The target is the UPF0102 protein DF427_08885 from a Moraxellaceae bacterium. Its binding site combines a histidine-rich helix with a neighboring strand and the loop leading into that strand.

Target sequence: MEWQPPFSPPSLPDRQQAGAEAELSARHHLEQHGCQFVCANYRSRRGEIDLVMTHHNRLLFIEVRMRRHEAFGGAAGSITYAKQQKVIACARAFLHHHPQFYNHDCRFDVVTLQRLQHSWQIDWLPDAFTT

Starting minibinder, 94 residues: SLKEELRRIAREAGLSMPPASPEPSPGFAMDEDLARRFLERLERELSKARSRRGPPLVYRQEGRVVVNFILDEGSESLVEAVRRAAEELRRAAQ

Initially, the binder's second strand pairs with the target backbone at Trp120 and Ile122, while binder Glu43 hydrogen-bonds to target His118 and Ser119. Each variant is built on the running best and compared with it. All structures and binding effects here are computed estimates that only experiments could confirm.

## Variant 1: P55I

Our model estimates that P55I diminishes binding. Pro55, on the binder's second strand, rests against target Glu21 and Trp120. Isoleucine keeps only the tryptophan contact, suggesting that its branched shape fits this spot less well.

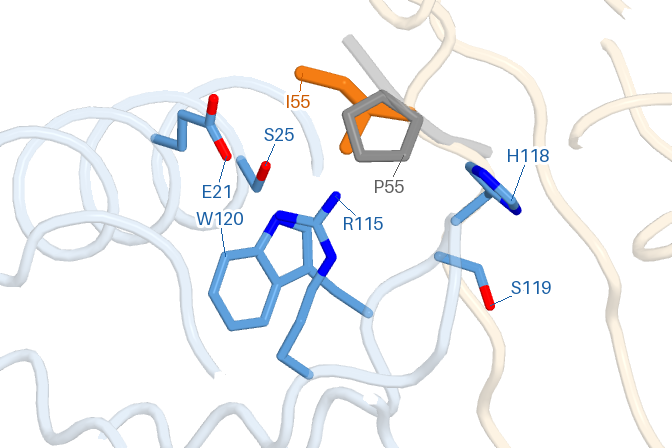
P55I near target Glu21 and Trp120, with the old side chain gray, the new one orange and target residues blue. Dashes in these pictures mark polar contacts in a single prediction; some don't hold up in repeat predictions, and the text doesn't count them.

## Variant 2: P55R and P56V

Computationally, the binder carrying P55R and P56V binds less favorably than the running best. Arg55 leaves target Glu21 and Trp120 to touch Leu24 and hydrogen-bond with His28. Val56 preserves proline's contact with target Ser119 and backbone pairing with Trp120. Nearby, binder Leu57 gains target Ile122 as Tyr59 loses it. The new contacts apparently fail to repay the old.

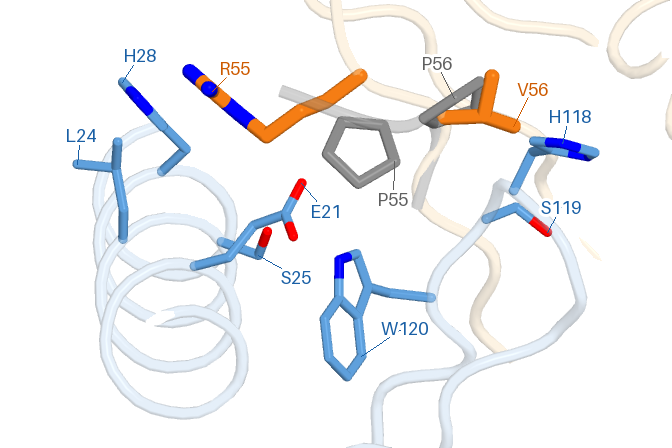
P55R and P56V with target Glu21, Leu24, His28, Ser119 and Trp120.

## Variant 3: P55Y and P56H

With P55Y and P56H present, the binder's hold is predicted to loosen sharply. No reliable bound arrangement emerges. Exchanging both prolines for bulky rings may disturb the strand where it meets target Trp120, but the two effects cannot be separated.

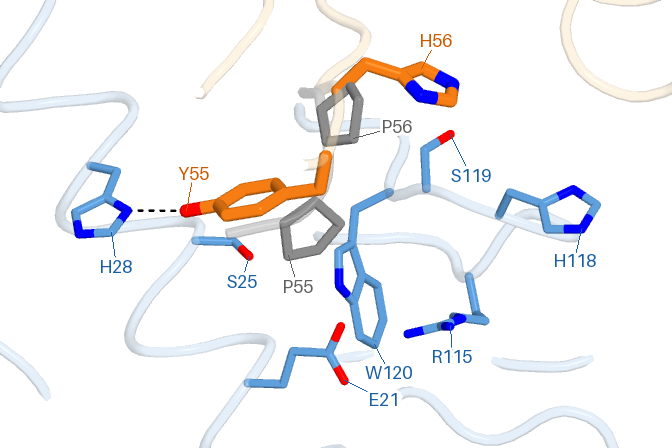
P55Y and P56H with target Glu21, Ser119 and Trp120.

## Variant 4: P55R

Judged against the running best, P55R alone confers much weaker predicted binding. The model cannot place this binder with confidence. A long, charged side chain seems a poor substitute for proline against target Trp120, and the milder loss in variant 2 suggests that Val56 cushioned the change.

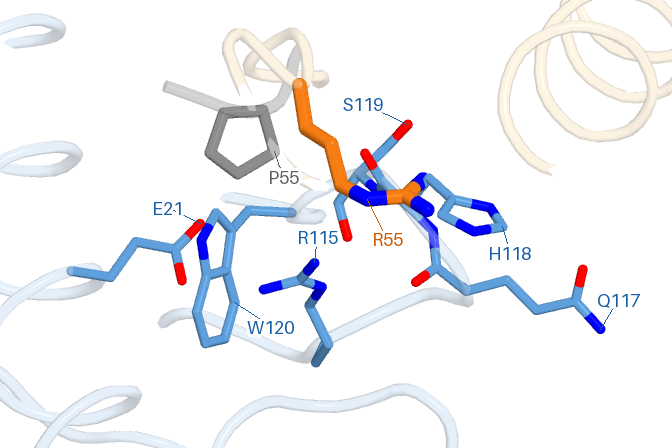
P55R laid onto the earlier design's pose, near target Glu21 and Trp120.

## Variant 5: L57I

Our model estimates that L57I greatly reduces binding. Binder Leu57 lies against target His29 and Trp120. Isoleucine instead meets Ser25, His28 and Ile122, and binder Tyr59 loses its contact with Ile122. The two side chains are equal in size, so branching closer to the backbone probably upsets the fit.

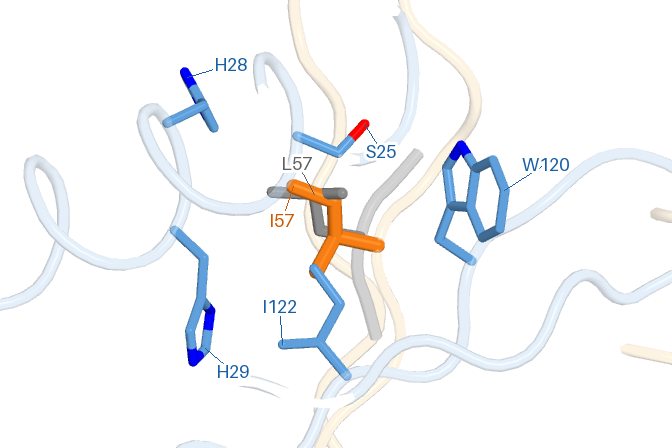
L57I among target Ser25, His28, His29, Trp120 and Ile122.

## Variant 6: A20P

The binder carrying A20P is computed to bind less well than the running best. Neither alanine nor proline at this binder loop position keeps steady contact with the target. Proline restricts the backbone, but the contacts leave the loss unexplained.

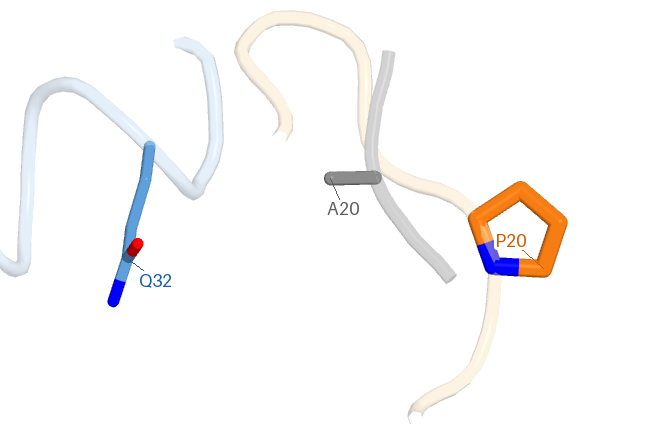
A20P with target Gln32.

## Variant 7: P26L

Once P26L is introduced, the predicted hold loosens considerably. Pro26, in the same binder loop, grazes target Gln32. Leucine makes no lasting contact, although binder Pro22 and Ser25 now settle against Gln32. Proline's rigidity may have helped shape the loop.

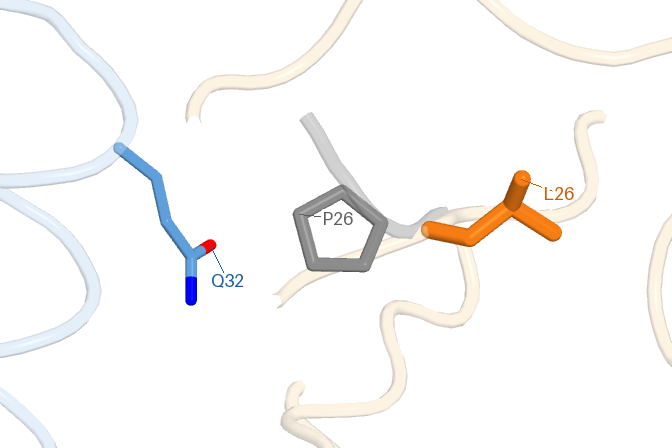
P26L with target Gln32.

## Variant 8: K3F

Relative to the running best, K3F confers far poorer modelled binding. Lys3, in the binder's first helix, has no steady target contact, and the variant yields no dependable pose. Trading a charge for a hydrophobic ring might disturb the binder itself, but the contacts offer no explanation.

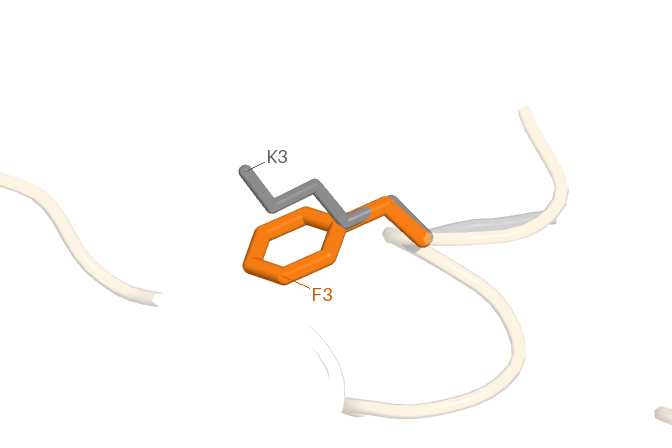
K3F laid onto the earlier design's pose, with no target residue close enough to draw.

## Variant 9: E23D and P55F

Our model estimates that E23D and P55F together boost binding. In the binder loop, Asp23 brushes target Gln32, where glutamate had no steady contact. Phe55 retains proline's partners, target Glu21 and Trp120, and plausibly offers the tryptophan a broader nonpolar face.

Binder Leu57 trades target His29 for Ser25 and Ile122. Binder Gln61 gains a hydrogen bond to target His33, while binder Ser25 loses its bond to Gln32. Neither replacement can be credited alone, and both enter the new running best.

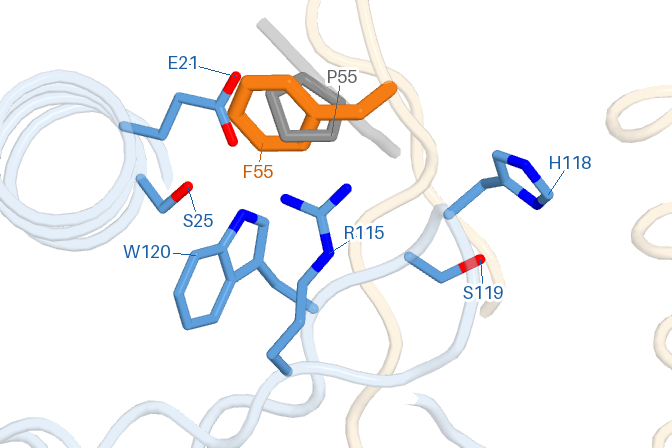
P55F with target Glu21, Ser25 and Trp120.

## Variant 10: E43N

Computationally, the binder carrying E43N binds comparably to the running best. Glu43, in the binder's second helix, hydrogen-bonds to the side chains and backbone of target His118 and Ser119. The shorter, neutral asparagine loses these bonds but still lies against Gln117 and His118. Binder Ser47 forms new bonds to those two residues, perhaps compensating, while Gln61 releases target His33. The running best keeps Glu43.

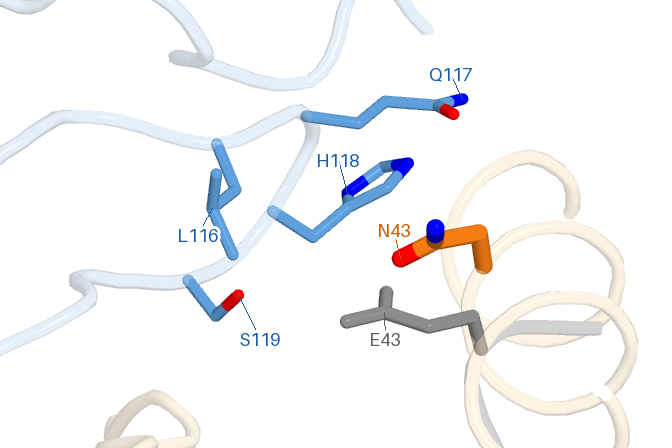
E43N beside target Gln117, His118 and Ser119.

## Variant 11: P22L and L46M

Provided P22L and L46M are present, the binder's hold is expected to loosen. Binder loop position 22 shifts its glancing contact from target Glu31 to Gln32. In the second helix, Met46 leans on target His118 as leucine did. These small shifts do not explain the loss, though both replacements add flexibility.

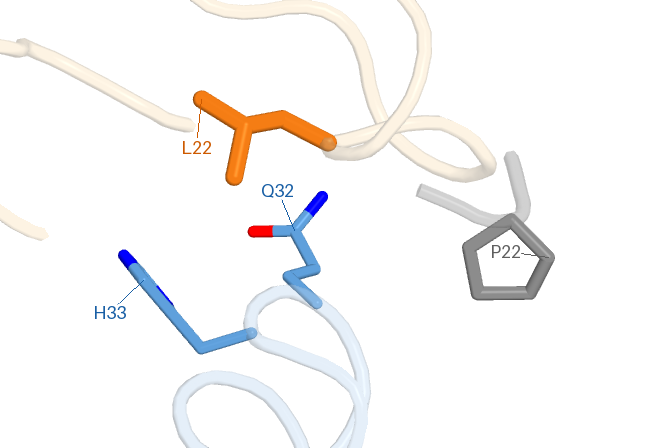
P22L near target Gln32 and His33, with the old binder laid onto the new pose.

## Variant 12: L39S and R60E

Judged against the running best, L39S and R60E confer diminished predicted binding. In the binder's second helix, Leu39 contacts target Trp3, whereas Ser39 touches Phe7 and hydrogen-bonds to the Pro6 backbone. On the second strand, Arg60 skims target Phe72, whereas Glu60 meets Trp3.

Binder Val58 and Val65 also pick up the target's N-terminal segment, and Glu43 bonds to its Ser8 while giving up bonds to His118 and the Ser119 backbone. This segment seems a poor substitute for the original partners.

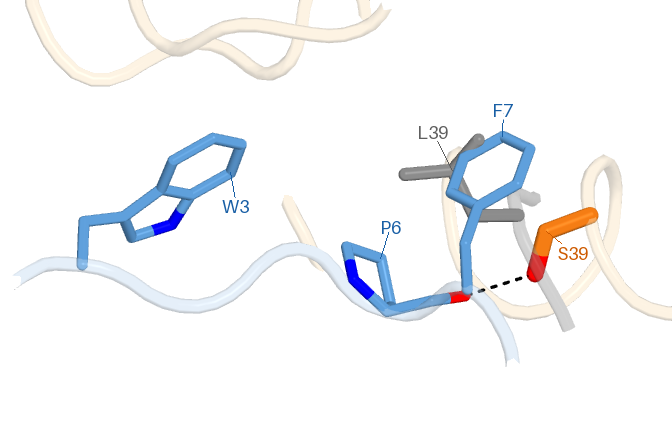
L39S with target Trp3, Pro6 and Phe7.

## Variant 13: Y59L

Our model estimates that Y59L severely weakens binding. Binder Tyr59 spans target His29, His33 and Ile122, bridging helix and strand. With leucine, no trustworthy complex is found. A flat aromatic ring probably suits the histidines better than a shorter, branched chain.

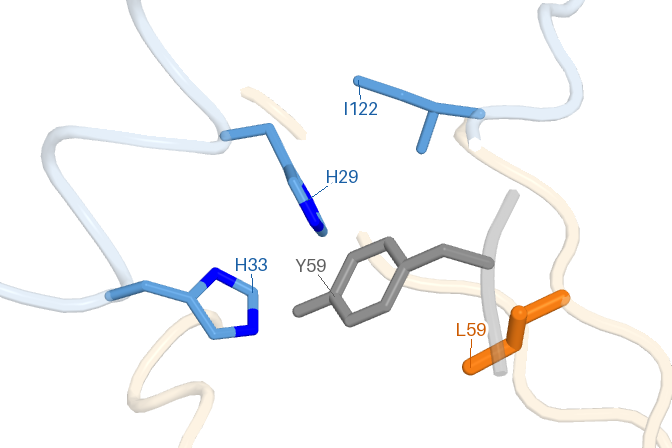
Y59L with target His29, His33 and Ile122.

## Variant 14: R36K and L57R

The binder carrying R36K and L57R is computed to bind far less favorably than the running best. Its position on the target becomes uncertain. Arg36, in the binder's second helix, had no steady contact, while Leu57 nestled among target Ser25, Trp120 and Ile122. Putting a charge in that largely nonpolar space is the likelier cause, though it is not tested alone.

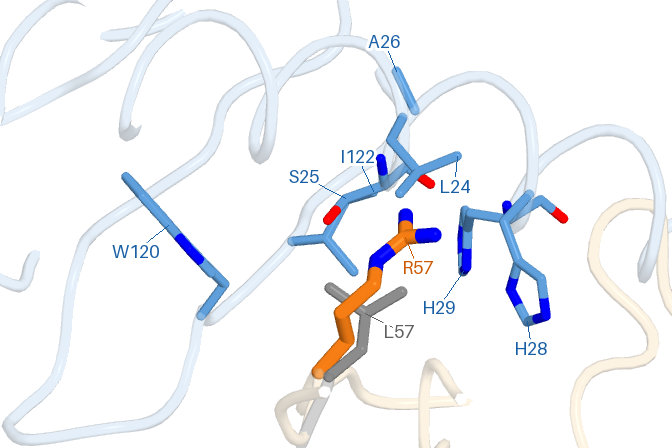
L57R laid onto the earlier design's pose, among target Ser25, Trp120 and Ile122.

## Variant 15: N68D

With N68D in place, the binder's hold is predicted to tighten. Asn68, on the binder's third strand, only brushes target His28 and Gln32. Aspartate is similar in size but hydrogen-bonds to His28, probably because its carboxylate is a stronger acceptor. This replacement joins E23D and P55F in the running best.

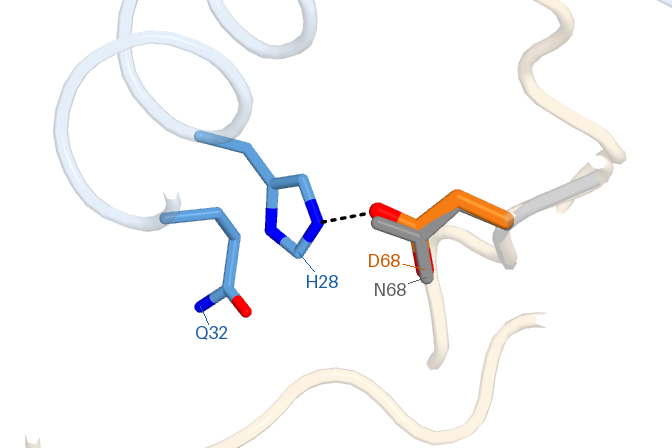
N68D with target His28 and Gln32.

## Variant 16: F55Y and Y59S

Compared with the running best, F55Y and Y59S confer weaker modelled binding. Tyr55 keeps phenylalanine's contacts and adds hydrogen bonds to target Ser25 and the Glu21 backbone. Ser59, however, loses target His33 and scarcely reaches His29 and Ile122, while binder Arg52 loses its contact with target His118. As in variant 13, removing the ring at position 59 may be costly, although the pairing prevents firm attribution.

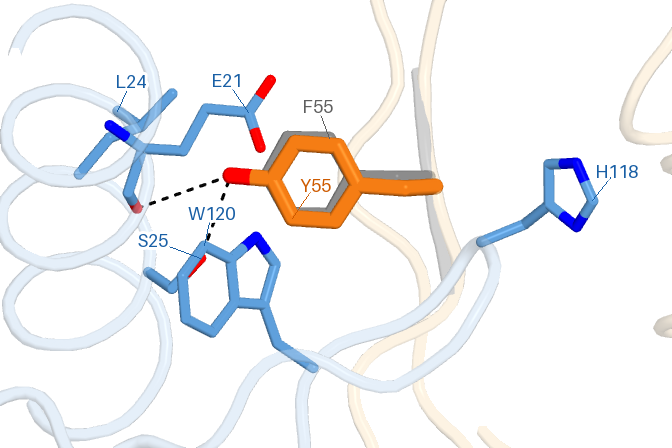
F55Y with target Glu21, Ser25 and Trp120.

## The resulting design

The best design overall is variant 15, carrying E23D, P55F and N68D. It has a confidently modelled interface and is predicted to bind far better than the start.

Final sequence: SLKEELRRIAREAGLSMPPASPDPSPGFAMDEDLARRFLERLERELSKARSRRGFPLVYRQEGRVVVDFILDEGSESLVEAVRRAAEELRRAAQ

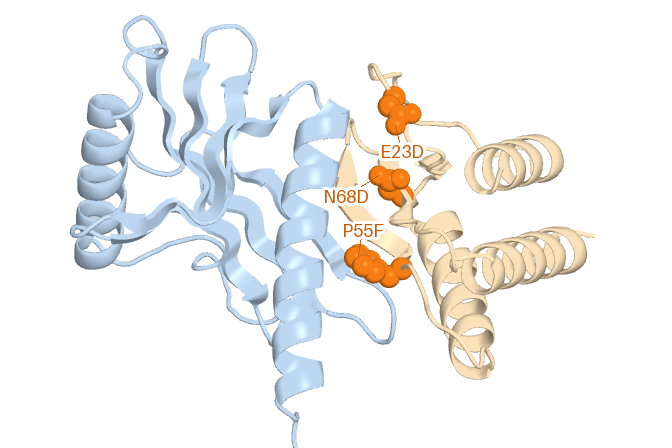
The final complex, with the target pale blue, the binder pale orange and side chains that differ from the start as orange spheres.

The predictions favor a binder strand that pairs with target Trp120 and Ile122 through the backbone of Pro56 and Val58. Along it, they favor phenylalanine at 55 against Trp120 (introduced together with Asp23), leucine at 57 against Trp120 and Ile122, and tyrosine at 59 across the target's His29 and His33. Around this core, they favor an acceptor for target His28, supplied by binder Asp68, with Ile70 covering target Leu24 and His28. At the target's His118 loop, binder Leu46 supplies nonpolar contact and Glu43 supplies hydrogen bonds, though asparagine at 43 fares about as well.

The predictions disfavor isoleucine or arginine at binder positions 55 and 57 and smaller side chains at 59, although some of these were tried only in pairs. They also argue against adding or removing prolines in the binder's loop at 20 to 26, or assuming that a position away from the interface is free to change.